User: Which surface of the target does this antibody Fv cover? The target is an anti-sigma factor antagonist from Bacillota.

Target: MEFKLESKNTDEFLVLYPMGELDVYNTKKFKEKSIKLYEKDKKDILFDCKELEYLDSTGLGSLIYILKEVEKNDNKIVIENLNPQIMKLFKITKLEDMFEIRG

Starting Fv: VH: EVQLVQSGAEVKKPGASVKVSCKASGYTFTKLNIHWVRQAPGQGLEWIGGIKSYNGETVYRRKFQGRVTMTADTSTSTVYMELSSLRSEDTAVYYCARVTRLHIFAVWGQGTLVTVSS VL: DVQVTQSPSSLSASVGDRVTITCRSSQSITILGLLTQLSWYLHKPGKAPQLLIYEASTRASGVPDRFSGSGSGTDFTLTISSLQPEDFATYYCMQHSDSRYTFGQGTKVEIK

Structure prediction before any mutation:
């Protein structure tokens, strides 16, 4: 599946829907689009990862970059619906404490 | 701007307990991760543990497991650290601090001196 | 537990001196080559600690550029390029690679 990023604003969140595979070939675009959307209203970010099939260390790096930007405004990142393989990557790297993981 | 204000100094006898408060202002209390660090006289900084205000989840340094309890009161925007079975080596200045999701101790309380003496 | 050891334990220096403090961890604290889980703090008696450097080399907001950090893996350095009167303090490194926090024993920087 080609990587896509959809978005939706709610009162509380900028909701982002990463879809497909997030890796070296698309992490720059993903990071740039996510930050551009965030800067419009500077709300907490919710990643709904129901359609996220793959995430590697480059993809993790892009999430960390976005977290550093939102922390400047005391915002947080919530992540929902990670598949089990991606959840394992968060656990092995000890990154699950940096993001609010739900579901 | 987040501010953390701690309760005043305490003098306790060995075997007693102490409960130190940390009141937060200038931020949404339920978004805070509050951790406690102490410094005994002539010693360095020592992490004790922490609490997530939004769900009450705690983590304690193994050394303090069983003697420390951290709680949060959302109605007063206050976190508490209780240390039981006090010994003279527990004499220290106790700090609360906001810890960011980047694991940075960003904002600190003013410190609370706890003195344990017979 | 991951341990961190600072060197030296103390030093004497004059205003204008270049000061270097080292921190060594018992194991690598750089995750995926992307995130180094080490910070530096300044602490003066009667005051709360103050963040100087995070992620080994990133200065915190408002920290003067005479403070710099470097290193990766297990070996880290805090450098003060030209000491100022307000820099006489105790400095701590701290690691968080295991989702727990370990401070070094501290390095006291005193007036010569």
């Amino acid at each position: 599946m080609e990587f896509k990023l959809e978005s939706k604003n709610t009162d509380e969140f900028l909701v982002l829907y990463p879809m497909g595979e997030l890796d070296v070939y698309n992490t720059k675009k993903f990071k740039e689009k996510s930050i551009k959307l965030y800067e419009k209203d500077k709300k907490d970010i919710l990643f709904d990862c129901k359609e996220l099939e793959y995430l590697d260390s480059t993809g993790l790096g892009s999430l960390i970059y976005i977290l550093k930007e939102v922390e400047k405004n005391d915002n947080k990142i919530v992540i929902e619906n990670l598949n089990p393989q991606i959840m394992k990557l968060f656990k092995i790297t000890k990154l699950e404490d940096m993001f609010e993981i739900r579901g | 701007e987040v501010q953390l204000v701690q309760s005043g100094a305490e003098v306790k006898k060995p075997g007693a307990s102490v409960k130190v408060s940390c009141k937060a202002s200038g931020y949404t209390f339920t978004k805070l991760n509050i951790h406690w660090v102490r410094q005994a006289p002539g010693q360095g900084l020592e992490w004790i543990g922490g609490i997530k205000s939004y769900n009450g989840e705690t983590v304690y340094r193994r050394k303090f497991q069983g003697r420390v309890t951290m709680t949060a009161d959302t109605s007063t925007s206050t976190v508490y650290m209780e240390l039981s079975s006090l010994r003279s080596e527990d004499t220290a200045v106790y700090y609360c601090a906001r810890v960011t999701r980047l694991h940075i101790f960003a904002v600190w309380g003013q410190g609370t001196l706890v003195t344990v003496s017979s | 537990d991951v341990q961190v050891t600072q060197s030296p334990s103390s030093l004497s220096a004059s205003v204008g001196d270049r000061v270097t403090i080292t921190c060594r961890s018992s194991q690598s604290i750089t995750i995926l080559g992307l995130l180094t889980q080490l910070s530096w703090y300044l602490h003066k008696p009667g005051k709360a600690p103050q963040l100087l450097i995070y992620e080994a080399s990133t200065r915190a907001s408002g920290v003067p550029d005479r403070f710099s950090g470097s290193g990766s893996g297990t070996d880290f350095t805090l450098t003060i390029s030209s000491l100022q009167p307000e820099d006489f303090a105790t400095y701590y490194c701290m690691q968080h690679s295991d989702s727990r926090y370990t401070f070094g024993q501290g390095t006291k920087v005193e007036i010569k």

Expert: It covers a helical face and neighboring loops, where hydrophobic residues such as Leu60, Ile64, Leu67 and Met98 lie among charged ones. All structures and binding outcomes here are computed predictions, not measurements. H: and L: mark the heavy and light chains, target residues have no prefix, and numbering is sequential along each chain. Each step is compared with the parent sequence, the best design so far.

User: Is weaker binding predicted with tyrosine in place of H:Lys31 and glycine in place of L:Ser99?

Expert: No, comparable binding is predicted. In CDR-H1, lysine only grazes Asp44 and Asp74, whereas tyrosine hydrogen-bonds to Lys76. In CDR-L3, glycine gives up a hydrogen bond to Asp97, while L:Asp98 gains a salt bridge to Lys94. These changes may cancel, and the parent sequence stays.

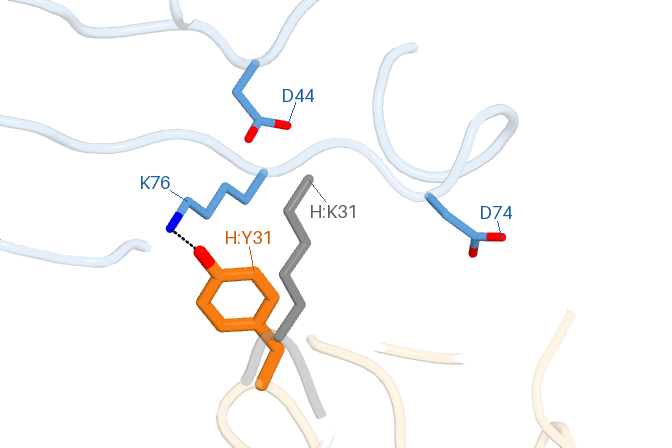
Tyrosine in place of H:Lys31 near Asp44, Asp74 and Lys76, with the old side chain gray, the new one orange and target residues blue. Dashes in these pictures mark polar contacts in a single prediction; the description keeps to bonds found in a majority of the models.

User: Does leucine in place of L:Glu55 improve predicted binding, or is it a liability?

Expert: Neither; it is predicted to be neutral and is not kept. This CDR-L2 position still rests against Lys68 but loses its salt bridge. A new hydrogen bond from L:Thr58 to Lys68 may compensate.

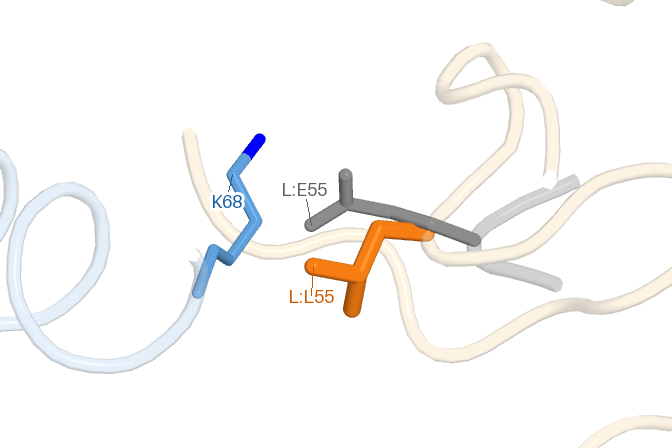
Leucine in place of L:Glu55, beside Lys68.

User: Up, down or flat: how does binding respond to histidine in place of H:Leu32 and valine in place of L:Ile31?

Expert: Up, by prediction. Histidine offers a polar ring that hydrogen-bonds to Asp74, where leucine has no stable partner. In CDR-L1, the smaller valine touches Leu95 instead of Thr93. H:Lys52 also gains a salt bridge to Asp97. Neither substitution can take sole credit, and both enter the parent sequence.

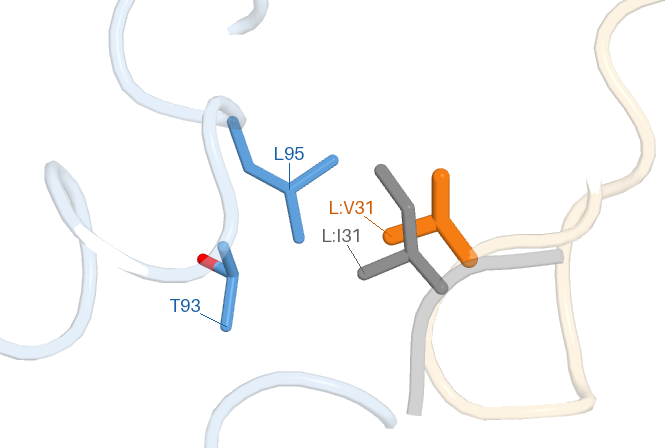
Valine in place of L:Ile31, with Thr93 and Leu95.

User: How would you describe the impact of serine in place of H:Thr28, leucine in place of H:His32 and methionine in place of H:His103?

Expert: Negligible, the predictions suggest, so none is kept. Neither threonine nor serine engages the target, and methionine in CDR-H3 trades a faint contact with Met98 for one with Glu71. Leucine loses the bond to Asp74, but H:Tyr27 picks up that residue, perhaps covering the loss.

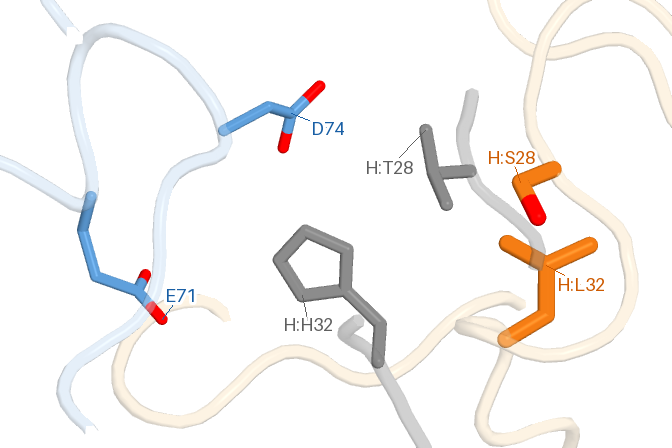
Leucine in place of H:His32 and serine in place of H:Thr28, with Glu71 and Asp74.

User: Is arginine in place of H:Tyr54 expected to make a stronger binder?

Expert: No, it is predicted to be far weaker and is dropped. The CDR-H2 tyrosine lies against Glu100. Arginine might seem to suit an acidic neighbor, but the variant cannot be placed reliably on the target, so contacts cannot explain the loss.

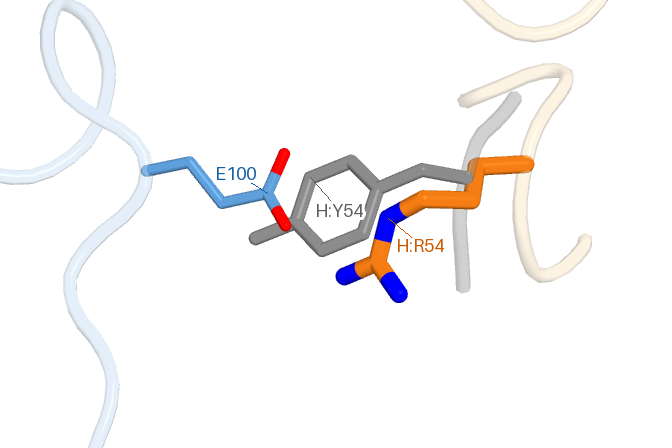
Arginine in place of H:Tyr54, with Glu100.

User: Is it likely to be harmful to put asparagine in place of H:Tyr54, threonine in place of L:Val31 and lysine in place of L:Glu55?

Expert: Yes, severe harm is predicted, and the parent sequence stands. The substitutions remove the ring beside Glu100, add polarity beside Leu95 and reverse the charge facing Lys68. Any could contribute, but no dependable model of the complex emerges.

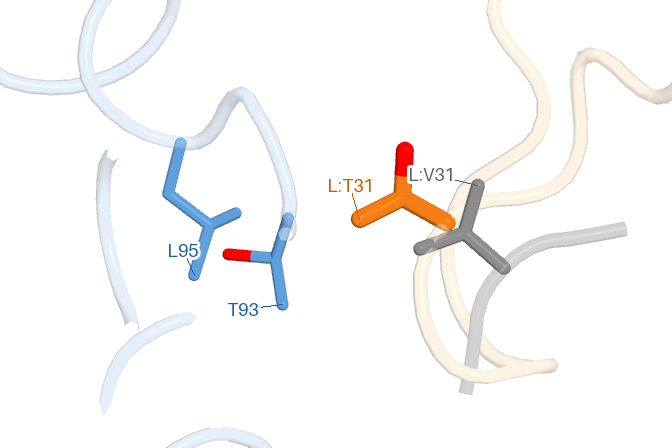
Threonine in place of L:Val31, with Thr93 and Leu95.

User: Is weaker binding expected with arginine in place of H:Lys31 and glycine in place of L:Asp98?

Expert: No, similar binding is expected. Arginine preserves the salt bridge that lysine now makes with Asp44, though not its bond to the Asp74 backbone. Glycine forfeits a salt bridge to Lys94, which therefore seems dispensable here. Neither is carried forward.

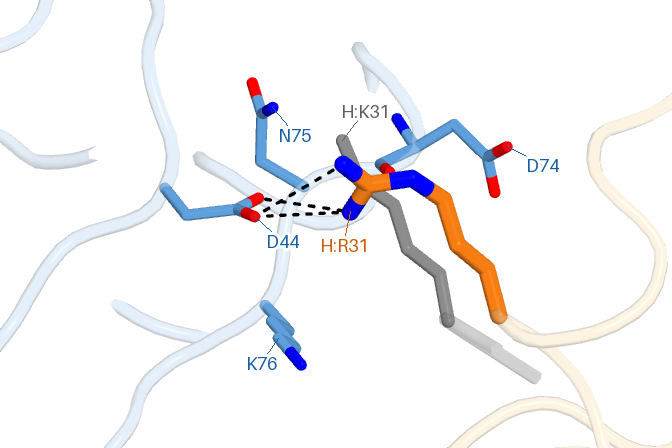
Arginine in place of H:Lys31, with Asp44, Asp74 and Lys76.

User: Is glutamine in place of L:Glu55 an improvement or a liability?

Expert: It is a predicted liability and is set aside. The salt bridge to Lys68 becomes a hydrogen bond with some packing. Lost charge cannot be the whole explanation, since leucine is tolerated here, albeit in an earlier parent sequence.

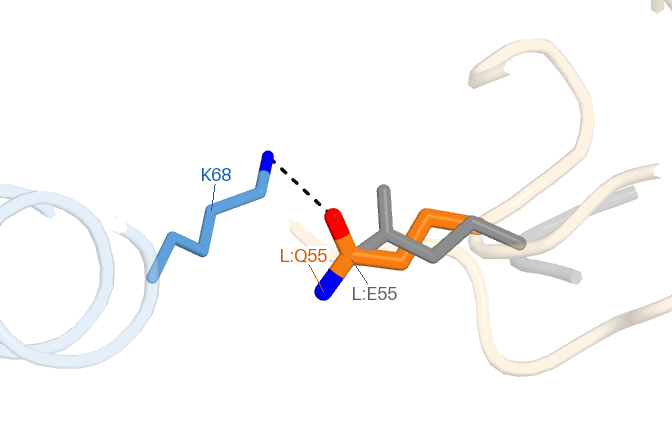
Glutamine in place of L:Glu55, beside Lys68.

User: Up, down or flat for alanine in place of H:Arg101, leucine in place of L:Ile29 and arginine in place of L:Gln37?

Expert: Sharply up in the predictions, and all three join the parent sequence. In CDR-H3, alanine gives up arginine's contacts with Leu67, Met98 and Glu100 and touches Lys76, while CDR-H1 gains backbone hydrogen bonds. In CDR-L1, L:Arg37 forms a salt bridge with Asp97 and bonds to the Lys94 backbone, where glutamine has no lasting contact. L:Leu29, like the isoleucine, stays off the interface. Reduced bulk and the new charge pair may both help, but their effects are not separated.

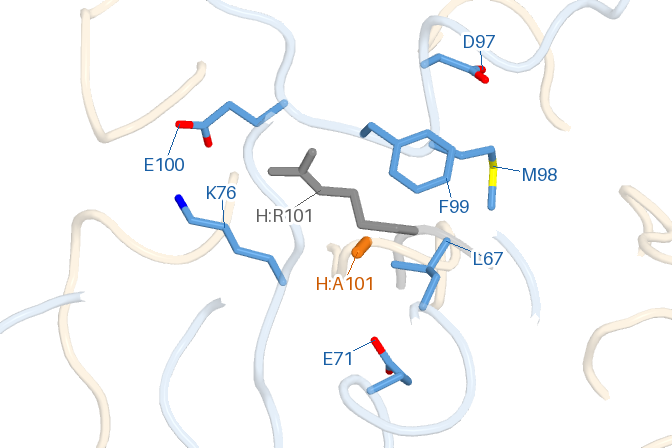
Alanine in place of H:Arg101, with Leu67, Lys76, Met98 and Glu100 among its neighbors.

User: What is the impact of threonine in place of H:His32?

Expert: Most likely negligible, as modelled, so histidine stays. Its hydrogen bonds to Asp74 vanish, while H:Ala101 gains contacts with Leu67, Glu71 and Met98. Again the interface seems able to compensate for losing this histidine.

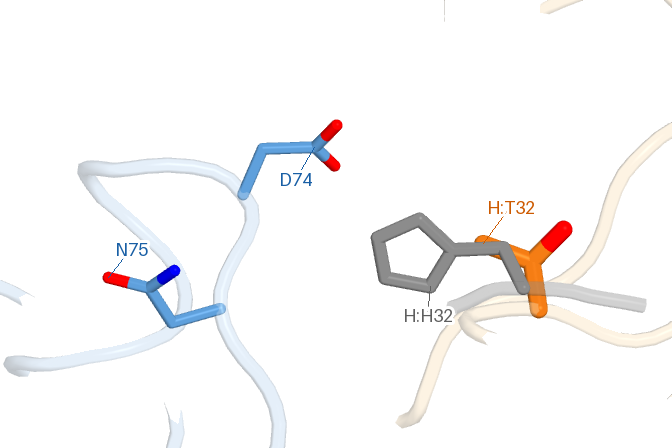
Threonine in place of H:His32, with Asp74 and Asn75.

User: Is the variant with valine in place of H:Thr30 predicted to be a stronger binder?

Expert: No, it is computed to be equivalent and is not adopted. A backbone hydrogen bond from this CDR-H1 position to Lys76 fades to a glancing contact, suggesting that the bond contributes little.

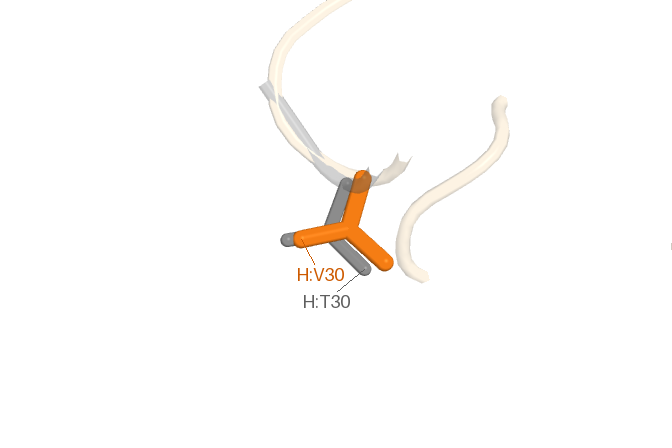
Valine in place of H:Thr30, with no target residue near enough to show.

User: Is harm likely from arginine in place of H:Lys31, asparagine in place of H:Ala101 and leucine in place of H:His103?

Expert: Yes, predicted binding falls, and none is kept. Arginine retains the Asp44 salt bridge, and asparagine adds hydrogen bonds to Glu71 and the Asn75 backbone. Leucine still touches Asp97 and Met98 but loses histidine's bond to the Asp97 backbone, while H:His32 loses contacts with Asp74. The new bonds may not repay the rearrangement, though no single substitution can be blamed.

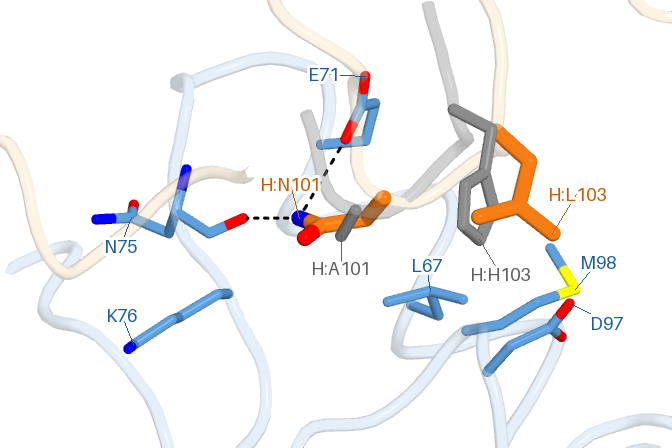
Asparagine in place of H:Ala101 and leucine in place of H:His103, with Glu71, Asn75, Asp97 and Met98.

User: Is tyrosine in place of L:Leu34 expected to weaken binding?

Expert: Yes, binding is predicted to be weaker, so leucine remains. This CDR-L1 leucine nestles against Gly61 and Ile64, and its backbone bonds to Lys68. Tyrosine hydrogen-bonds to the Gly61 backbone but loses the other two partners. Its larger, more polar side chain probably fits this helical patch less well.

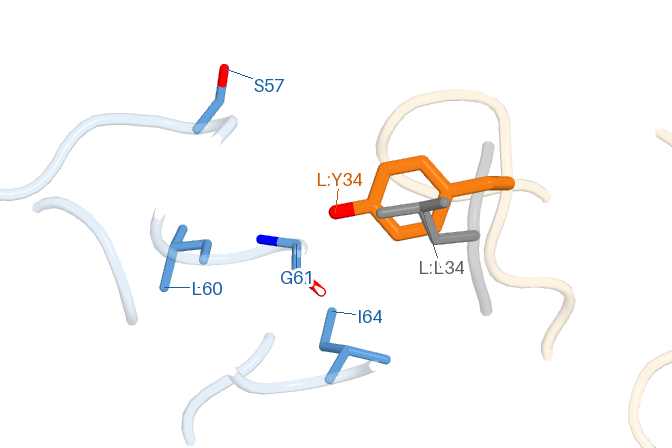
Tyrosine in place of L:Leu34, with Ser57, Leu60, Gly61 and Ile64.

User: Do isoleucine in place of L:Leu32, arginine in place of L:Asp98 and threonine in place of L:Ser99 help, or are they a liability?

Expert: They are a large predicted liability and are discarded. Isoleucine keeps the Leu60 contact and adds Thr93, and both CDR-L3 positions keep their backbone bonds to Asp97. Arginine, however, brings positive charge close to Lys94. Repulsion is a plausible cause, though it is not isolated, and CDR-H1 also loses hydrogen bonds.

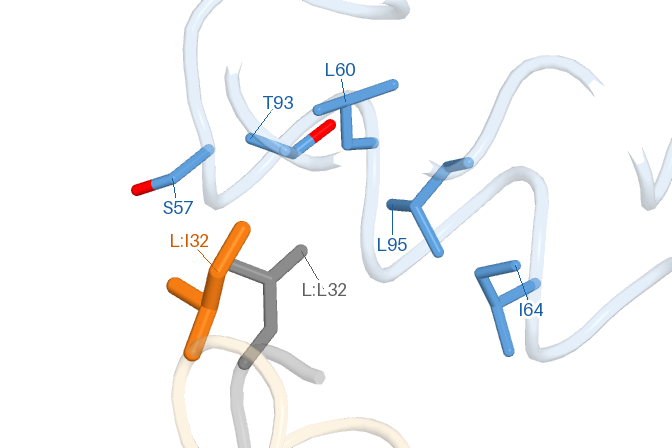
Isoleucine in place of L:Leu32, with Leu60, Ile64 and Thr93.

User: Up, down or flat for lysine in place of H:Thr100?

Expert: Up, by prediction, and it is carried forward. The CDR-H3 threonine hydrogen-bonds to Glu71. Lysine lies along Glu71, bonds to its backbone and forms a salt bridge with Asp74. Its length and positive charge probably suit this acidic pair.

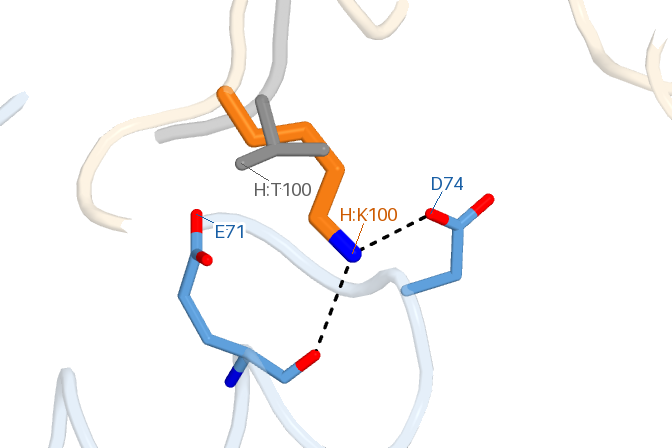
Lysine in place of H:Thr100, with Glu71 and Asp74.

User: Which design ranks highest overall?

Expert: The one carrying H:His32, H:Lys100, H:Ala101, L:Leu29, L:Val31 and L:Arg37. It is predicted to bind far better than the start, with a confidently modelled interface.

Its sequence: VH: EVQLVQSGAEVKKPGASVKVSCKASGYTFTKHNIHWVRQAPGQGLEWIGGIKSYNGETVYRRKFQGRVTMTADTSTSTVYMELSSLRSEDTAVYYCARVKALHIFAVWGQGTLVTVSS VL: DVQVTQSPSSLSASVGDRVTITCRSSQSLTVLGLLTRLSWYLHKPGKAPQLLIYEASTRASGVPDRFSGSGSGTDFTLTISSLQPEDFATYYCMQHSDSRYTFGQGTKVEIK

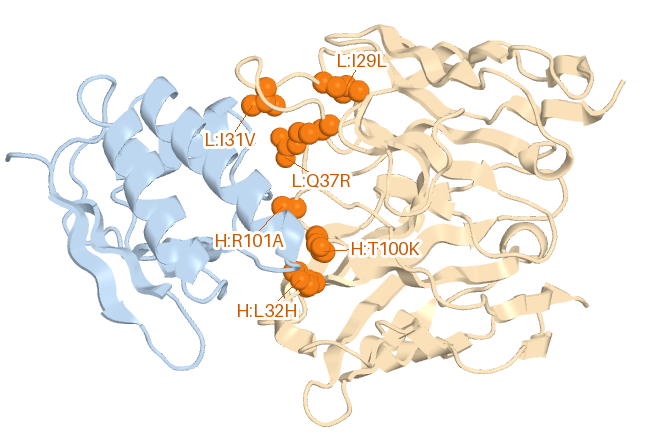
The whole final complex, with the target pale blue, the binder pale orange and side chains that differ from the start as orange spheres.

User: What does this target want from a binder?

Expert: The predictions favor aliphatic side chains on its hydrophobic face, with complementary charges around them. L:Val31, L:Leu32, L:Leu34 and L:Leu35 cover Leu95, Leu60, Gly61, Ile64 and Met98, while the small H:Ala101 sits against Leu67 and H:Leu102 against Lys68 and Glu71.

Positive residues meet the target's acids: H:Lys100 and H:Arg98 at Asp74, and H:Lys31 at Asp44. L:Arg37 reaches the Lys94 backbone and Met98. The models also favor keeping H:Tyr54 against Glu100 and Arg102, and L:Glu55 opposite Lys68, although leucine is tolerated there in the starting design. H:Thr30 and H:His32 appear more forgiving.

They disfavor arginine in place of H:Tyr54, tyrosine in place of L:Leu34, glutamine in place of L:Glu55 and, less certainly, positive charge at L:Asp98 beside Lys94. An added hydrogen bond does not by itself improve predicted binding, so weigh it against the contacts it displaces.